The binder covered a patch of strands and neighbouring loops on its target, an ATP-binding protein from Endozoicomonadaceae. On this surface, charged side chains lay close to the rings of a tryptophan, a tyrosine and a proline.

Target sequence: MSQLLKLEIDSQLSNTTLVAMAVRGVCAMTTLSPVEINRLELCLVEIVNNAIEHAYENKAGYPVEICVDLDKTMMNIAVSDWGQSIPDEVIQDKAEVAVDPEYPETWLCSGRGLHIVNKLMDQVSYESDQGKNSFTMKKELRH

The starting binder was a nanobody: DVQLVESGGGLVQPGGSLRLSCAASESIVSINIMAWYRQGPGEQRELVAVIPLFSRIIYADSVKGRFTISRDNAKNMVYLLMSNLRPEDTAVYYCNRAGEDPWGQGTQVTVSS

Co-folded model of the target and the binder:
């Protein structure tokens, strides 16, 4: 019915590349276009870096879990950490800035990457419950 | 489908020790990250400790230096060794797949004289 991949990485920014390469491999099994795959990778990198930089304050050695759930219609990716959560005020902040999905350099400033993820993916959610923080992004697959 | 059964709770005096056990019905290597939680009377469930496969163990500040989480992957067991127990450690303790449903019945720890 669905296929599940779980990865655990150490909270070092250099490991984000490993996650990106692994998930691109999963994307190759789907009908996603090269552009869609590139956009998904950029979103994934932003979310993983958020966990390392914000939840763990760039401290190494802590777990980041990436869960990829793939079925015929959807690709779901969840990134979880056990660090500091994002305050509700920040999540609900509609700090609209001139961010262009085709120009990644406009994404790298501060915490605006989460807004871009919401524009590029079909669904994005964030949950913080019982000491676990999870970003989930979903992308529909073509038949 | 994964069943997690907690045991080892009981009544203990302040300063005492207990060792909690969690038996899993499936491989805990496949589950990956395991955790202990607790819920005191009238309180929300809170994280006590997280044990990944290879990354650092995370402890709640309130238990650092007193509690030790460990795992035995071959036996599908997770443990929580609690030392220097205090009355505020009184709670139902749960072993879990890092916060995912479903939850077991837990095991009661009561610290009182």
């Amino acid at each position: 019915m669905s296929q599940l991949l779980k990865l655990e990485i150490d909270s070092q920014l250099s490991n984000t590349t490993l996650v990106a390469m692994a998930v691109r491999g999963v994307c190759a099994m789907t009908t996603l276009s090269p552009v869609e795959i590139n956009r998904l990778e950029l979103c994934l990198v932003e979310i993983v870096n958020n966990a390392i930089e914000h939840a763990y304050e760039n401290k190494a050695g802590y777990p980041v879990e990436i869960c990829v759930d793939l079925d015929k219609t959807m690709m779901n990716i969840a990134v979880s950490d056990w660090g500091q959560s994002i305050p509700d005020e920040v999540i609900q902040d509609k700090a609209e800035v001139a961010v262009d999905p085709e120009y990644p350099e406009t994404w790298l400033c501060s915490g605006r990457g989460l807004h871009i993820v919401n524009k590029l993916m079909d669904q994005v959610s964030y949950e913080s419950d019982q000491g676990k923080n999870s970003f989930t992004m979903k992308k529909e697959l073509r038949h | 489908d994964v069943q997690l059964v907690e045991s080892g709770g009981g009544l203990v005096q302040p300063g005492g020790s207990l060792r909690l056990s969690c038996a899993a019905s499936e491989s805990i290597v496949s589950i990956n990250i395991m955790a202990w939680y607790r819920q005191g009377p009238g309180e929300q469930r809170e994280l006590v400790a997280v044990i990944p496969l290879f990354s650092r163990i995370i402890y709640a500040d309130s238990v650092k230096g007193r509690f030790t989480i460990s795992r035995d992957n071959a036996k599908n067991m997770v443990y929580l060794l609690m030392s220097n127990l205090r009355p505020e450690d009184t709670a139902v303790y749960y072993c879990n797949r890092a916060g995912e449903d479903p939850w077991g019945q837990g095991t009661q720890v009561t610290v009182s004289s």

All structures and all effects of sequence changes were inferred from computer predictions rather than measured. Numbering ran sequentially along each chain and followed no antibody scheme. Each step altered the template, meaning the best binder so far, and was compared with it.

The first step was S55G, in CDR2. Ser55 hydrogen-bonded to target Glu8, partly through backbone, and rested against target Tyr62 and Pro63. Predicted binding worsened. The variant could not be placed reliably, perhaps because glycine gave up the hydroxyl and loosened the loop.

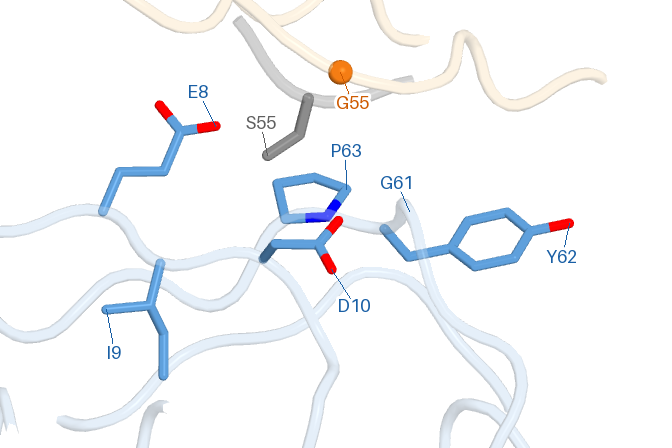
S55G is shown with the old side chain in gray, the new residue in orange and target residues, including Glu8, Tyr62 and Pro63, in blue. These views use one predicted model apiece and draw its polar contacts as dashes; the text counts only contacts that most of the models share.

E100R reversed a charge in CDR3, where Glu100 formed a salt bridge with target Lys132 but also lay near the negative target Glu65. The variant was predicted to bind less tightly than the template. No dependable binding arrangement emerged; repulsion from the target's lysines may have outweighed any attraction to its glutamate.

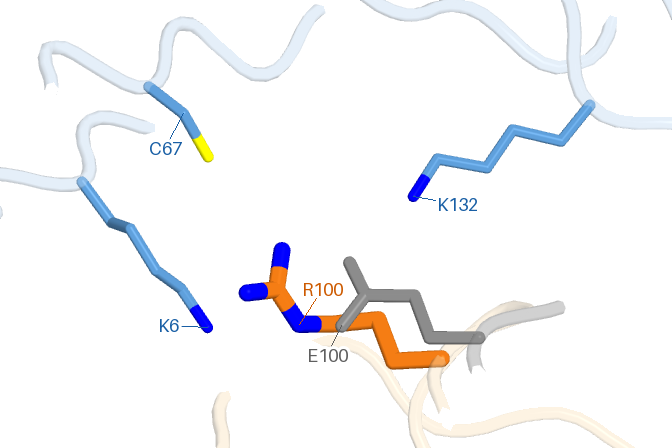
E100R is shown beside target Lys6 and Lys132.

P52I replaced a CDR2 proline that lay against target Pro63. The computed verdict was a loss. With the complex left uncertain, one possible reading was that isoleucine kept the hydrophobicity but lacked the ring that restrained the backbone.

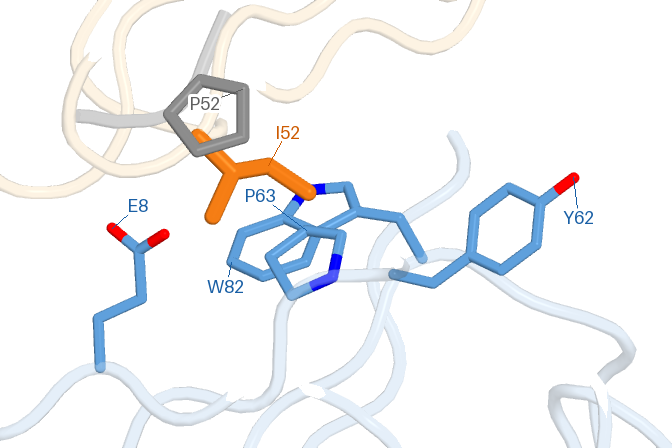
P52I is overlaid on the template's pose near target Pro63 and Trp82.

L53Y changed the adjacent residue, which met target Glu8 through a backbone hydrogen bond. With tyrosine introduced, predicted affinity rose, and the change entered the template. The bond persisted, and binder Phe54 gained contact with target Ile9. The benefit may therefore have been indirect, coming from how the loop sat along the target strand.

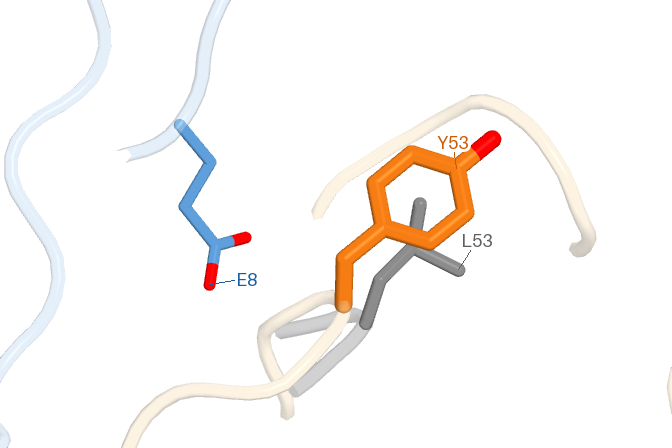
L53Y is shown with target Glu8.

N32E placed a negative charge in CDR1, where Asn32 hydrogen-bonded to target Lys6. The consequence was weaker modelled binding. Glu32 formed a salt bridge with that lysine but also approached target Glu65. Repulsion, together with the cost of stripping water from a charge, probably exceeded the value of the bridge.

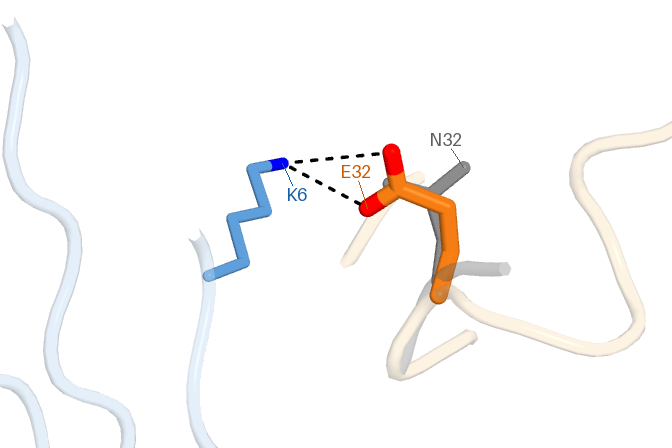
N32E is shown with target Lys6.

I58S put a small polar residue where CDR2 leaned on target Tyr62 and Pro63. Taken alone, it was expected to make binding far weaker. The model found no convincing fit, plausibly because serine could not cover those rings as isoleucine had.

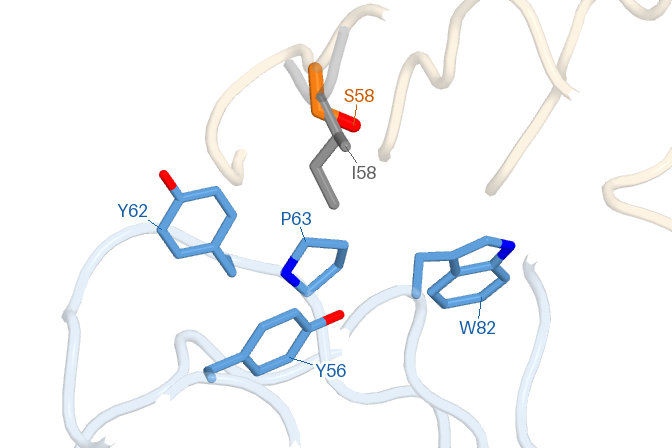
I58S is shown near target Tyr62, Pro63 and Trp82.

A98T enlarged a CDR3 residue that touched target Trp82. The predicted verdict was a gain, and Thr98 joined Tyr53 in the template. Threonine kept the tryptophan contact, pressed against target Lys132 and hydrogen-bonded to it, while binder Glu100 no longer lay close to target Glu65. Offering both a methyl and a hydroxyl probably suited this partly nonpolar, partly charged spot.

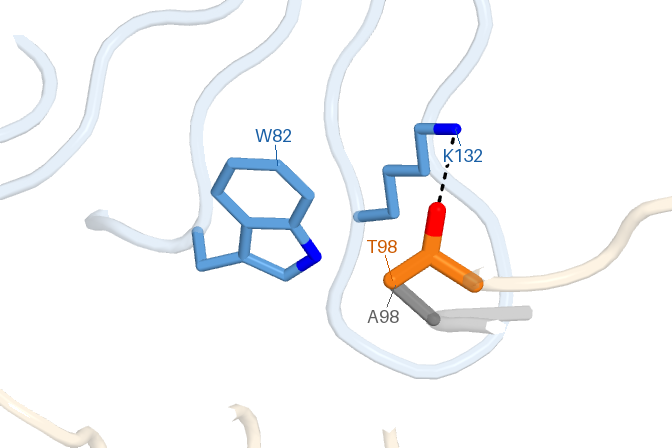
A98T is shown with target Trp82 and Lys132.

S55Y returned to the serine nestled among target Glu8, Tyr62 and Pro63. With tyrosine there, computed affinity fell sharply. The binder had no well-defined placement. Together with the glycine result, this suggested a need for a hydroxyl on a short side chain.

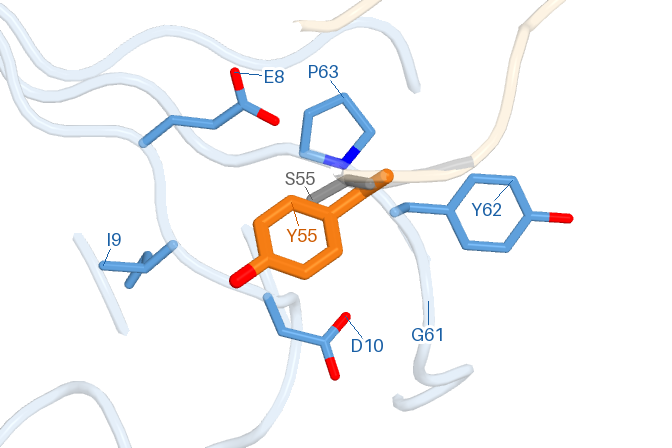
S55Y is shown among target Glu8, Tyr62 and Pro63.

P52N made the binder residue facing target Pro63 polar. Predicted binding worsened greatly. No trustworthy complex resulted, and asparagine presumably sacrificed both nonpolar contact and backbone restraint.

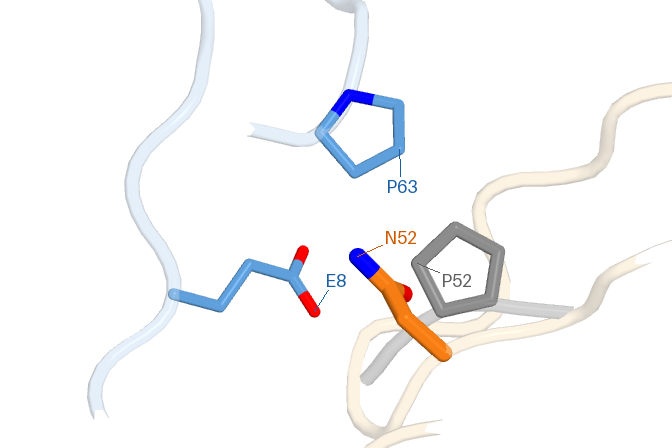
P52N is superimposed on the template's pose beside target Glu8 and Pro63.

F54I exchanged a CDR2 ring for a branched chain. Phe54 contacted target Glu8 and Ile9, with a backbone hydrogen bond to the former. By prediction, the variant bound about as tightly as the template, which stayed unchanged. Ile54 preserved those interactions, while side contact with target Glu8 was lost by binder Tyr53 and gained by binder Ile33. Aromaticity seemed unnecessary here.

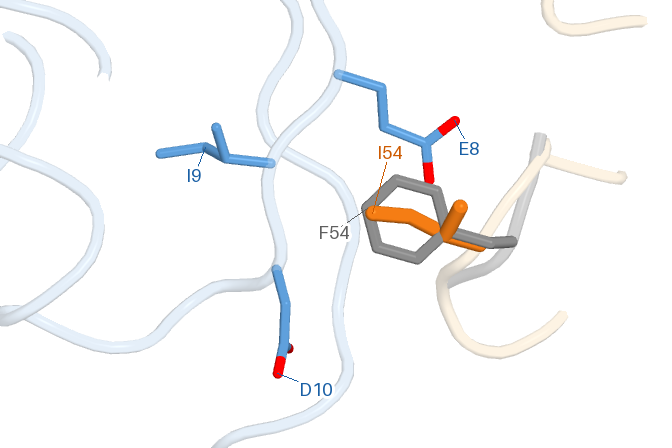
F54I is shown along target Glu8, Ile9 and Asp10.

P52L and R56K came together. Binder Pro52 touched target Pro63, while binder Arg56 lay against target Gly61 and Tyr62 and shared a backbone-to-backbone hydrogen bond with the glycine. The computed verdict was a heavy loss. The new contacts could not be established, and although the earlier proline replacements cast suspicion on P52L, neither change was tested alone.

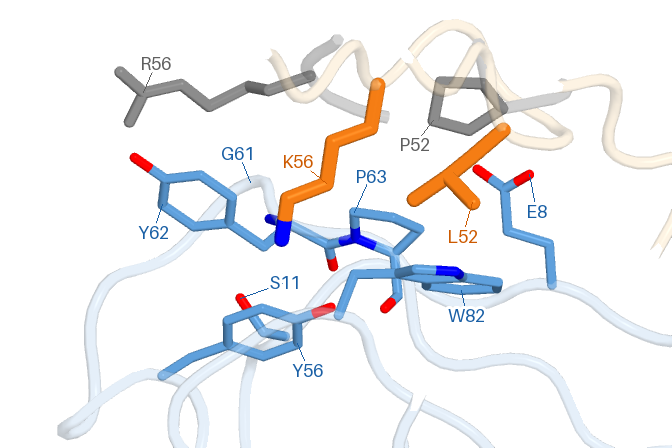
P52L and R56K are overlaid on the template's pose near target Gly61, Tyr62 and Pro63.

P52Y substituted a large aromatic ring for the same proline opposite target Pro63. With it introduced, predicted affinity dropped steeply, again without a reliable complex. Branched, polar and aromatic replacements had all fared worse, which pointed to proline's compact, constrained shape as the useful property.

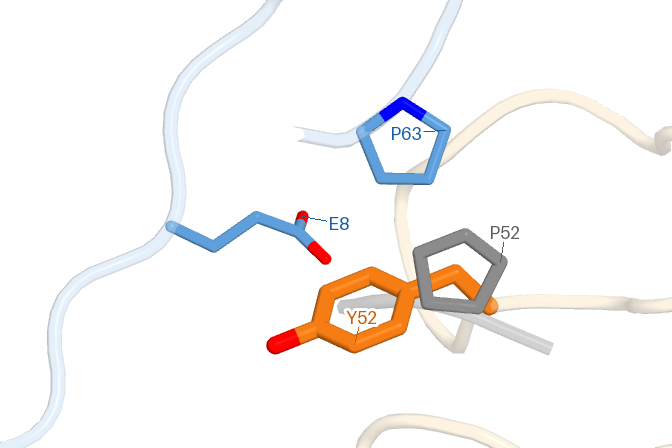
P52Y is shown with target Glu8 and Pro63.

The next step paired F54I with G99L. Binder Phe54 lay along target Glu8 and Ile9, whereas Gly99 in CDR3 had no consistent partner. Modelled binding improved, and both changes were carried forward. Ile54 behaved as before, and Leu99 reached target Asp129, Gln130 and Lys132. Elsewhere, binder Arg45 gained a hydrogen bond to target Gln130, although binder Arg97 approached the similarly charged target Lys6 and binder Ile58 lost contact with target Trp82. Because F54I alone had been neutral, the gain probably came from leucine covering surface that glycine could not reach.

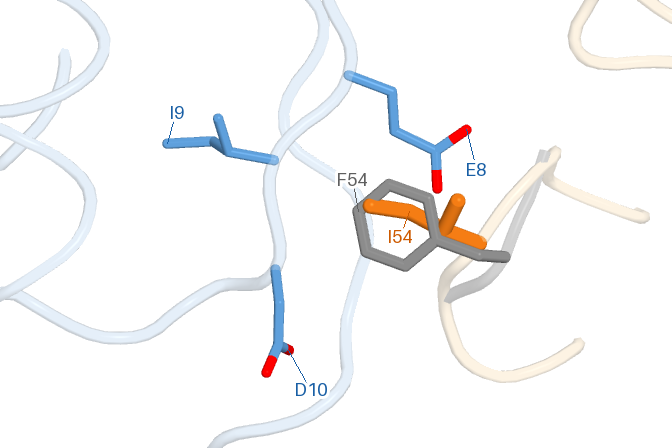
F54I, one change of the pair, is shown with target Glu8, Ile9 and Asp10.

E100L removed the charge from Glu100, which in this template formed a salt bridge with target Lys6 and was again near target Glu65. The variant was expected to bind far less tightly. Leucine only grazed the lysine, binder Arg97 no longer lay near it, and binder Thr98 lost a hydrogen bond to target Lys132. As the arginine variant had suggested, a negative charge seemed valuable here despite the acidic neighbour.

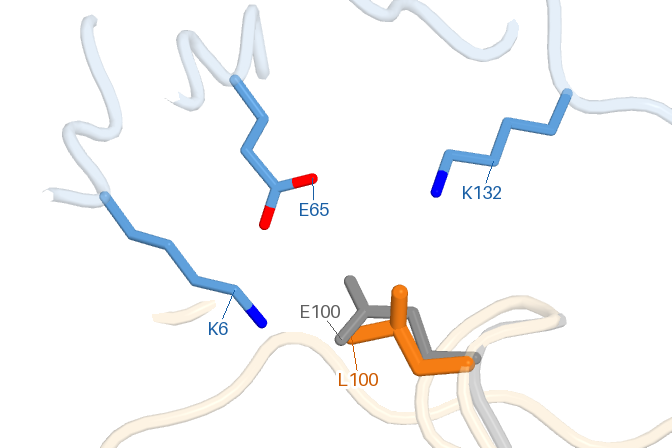
E100L is shown among target Lys6, Glu65 and Lys132.

N32T shortened the CDR1 side chain that hydrogen-bonded to target Lys6. The predicted verdict was neutral, and the template kept asparagine. Thr32 made no lasting contact with the target, so the bond appeared dispensable, and the earlier glutamate had more likely added a penalty than removed something essential.

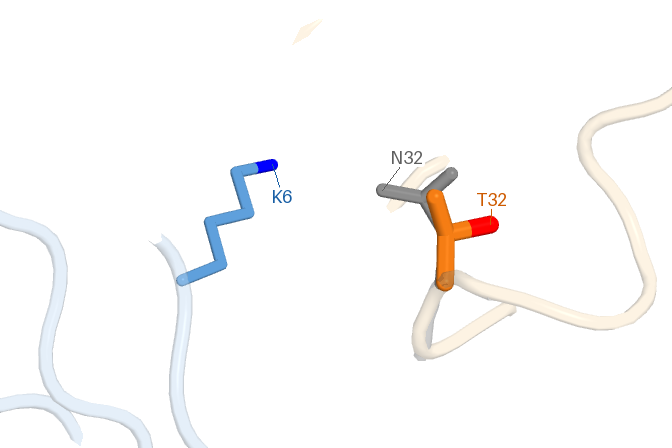
N32T is shown beside target Lys6.

I54T and T98D altered two loops at once. Binder Ile54 contacted target Glu8 and Ile9, and binder Thr98 engaged target Trp82 and Lys132. With both introduced, computed affinity fell greatly, and the binder's position became uncertain. Reduced nonpolar contact in CDR2 or a charge beside the tryptophan could have been responsible, but the step did not separate them.

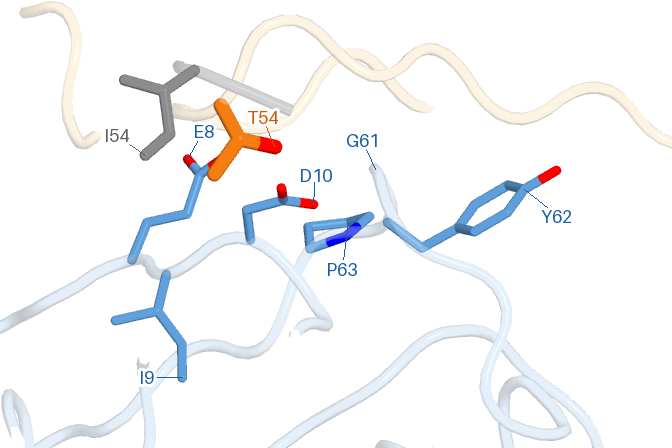
I54T, one change of the pair, is overlaid on the template's pose near target Glu8 and Ile9.

T98V swapped a hydroxyl for a methyl on the residue that touched target Trp82 and hydrogen-bonded to target Lys132. Predicted binding became much worse. No clear arrangement remained to inspect, but valine's near-identical shape implied that the hydroxyl mattered. The smaller alanine had been tolerated, so a branched residue may have fitted only when it could also hydrogen-bond.

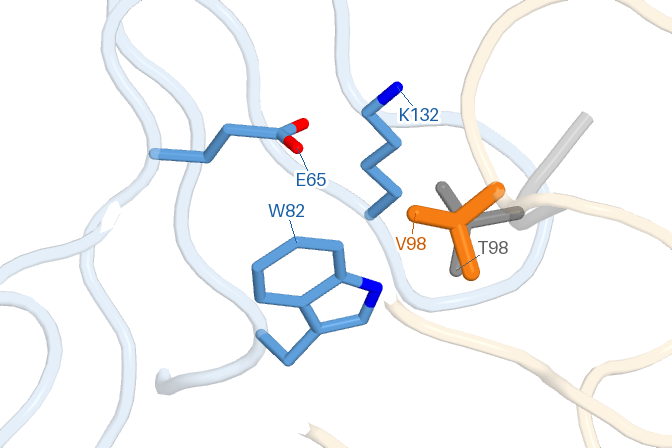
T98V is shown with target Glu65, Trp82 and Lys132.

I58A and L99T trimmed two hydrophobic side chains, the first lying on target Tyr62 and Pro63, the second on target Asp129, Gln130 and Lys132. Taken together, they were predicted to weaken binding severely. The model could not settle on a complex. Lost packing was a plausible cause, though each change's share remained unknown.

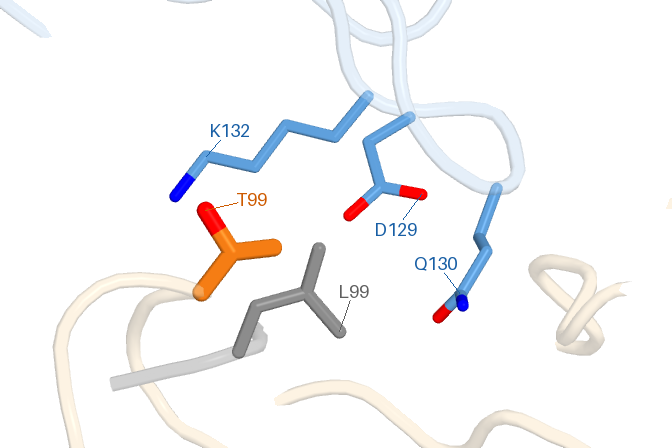
L99T, one change of the pair, is shown with target Asp129, Gln130 and Lys132.

The best design overall carried L53Y, F54I, A98T and G99L. It was predicted to bind far better than the starting nanobody, with moderate confidence in the modelled interface.

Final sequence: DVQLVESGGGLVQPGGSLRLSCAASESIVSINIMAWYRQGPGEQRELVAVIPYISRIIYADSVKGRFTISRDNAKNMVYLLMSNLRPEDTAVYYCNRTLEDPWGQGTQVTVSS

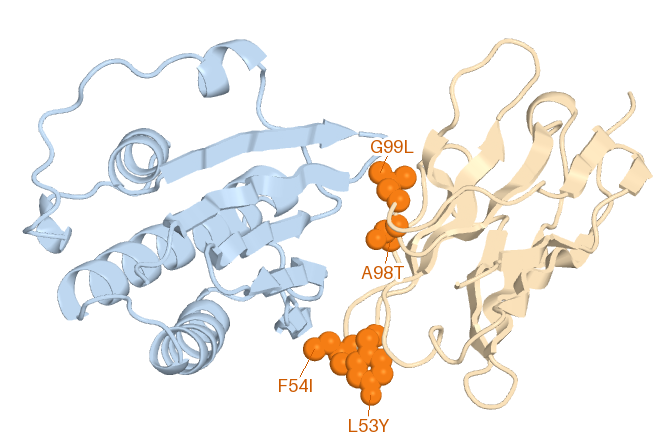
The final complex is shown with the target pale blue, the binder pale orange and the side chains that differ from the start as orange spheres.

The predictions favored an interface carried by CDR2 and CDR3. In the binder's CDR2, they preferred rigid Pro52 against target Pro63, tyrosine at 53, a hydrophobic residue at 54, small hydrogen-bonding Ser55 at target Glu8, and nonpolar Ile58 over target Tyr62 and Pro63. In CDR3, they preferred hydroxyl-bearing Thr98 beside target Trp82 and Lys132, the reach of leucine at 99, and a negative charge at 100 near the target's lysines. They argued against replacing the binder's Pro52, shrinking or enlarging Ser55, making position 58 small and polar, putting valine at 98, removing the acid at 100 or adding one at 32.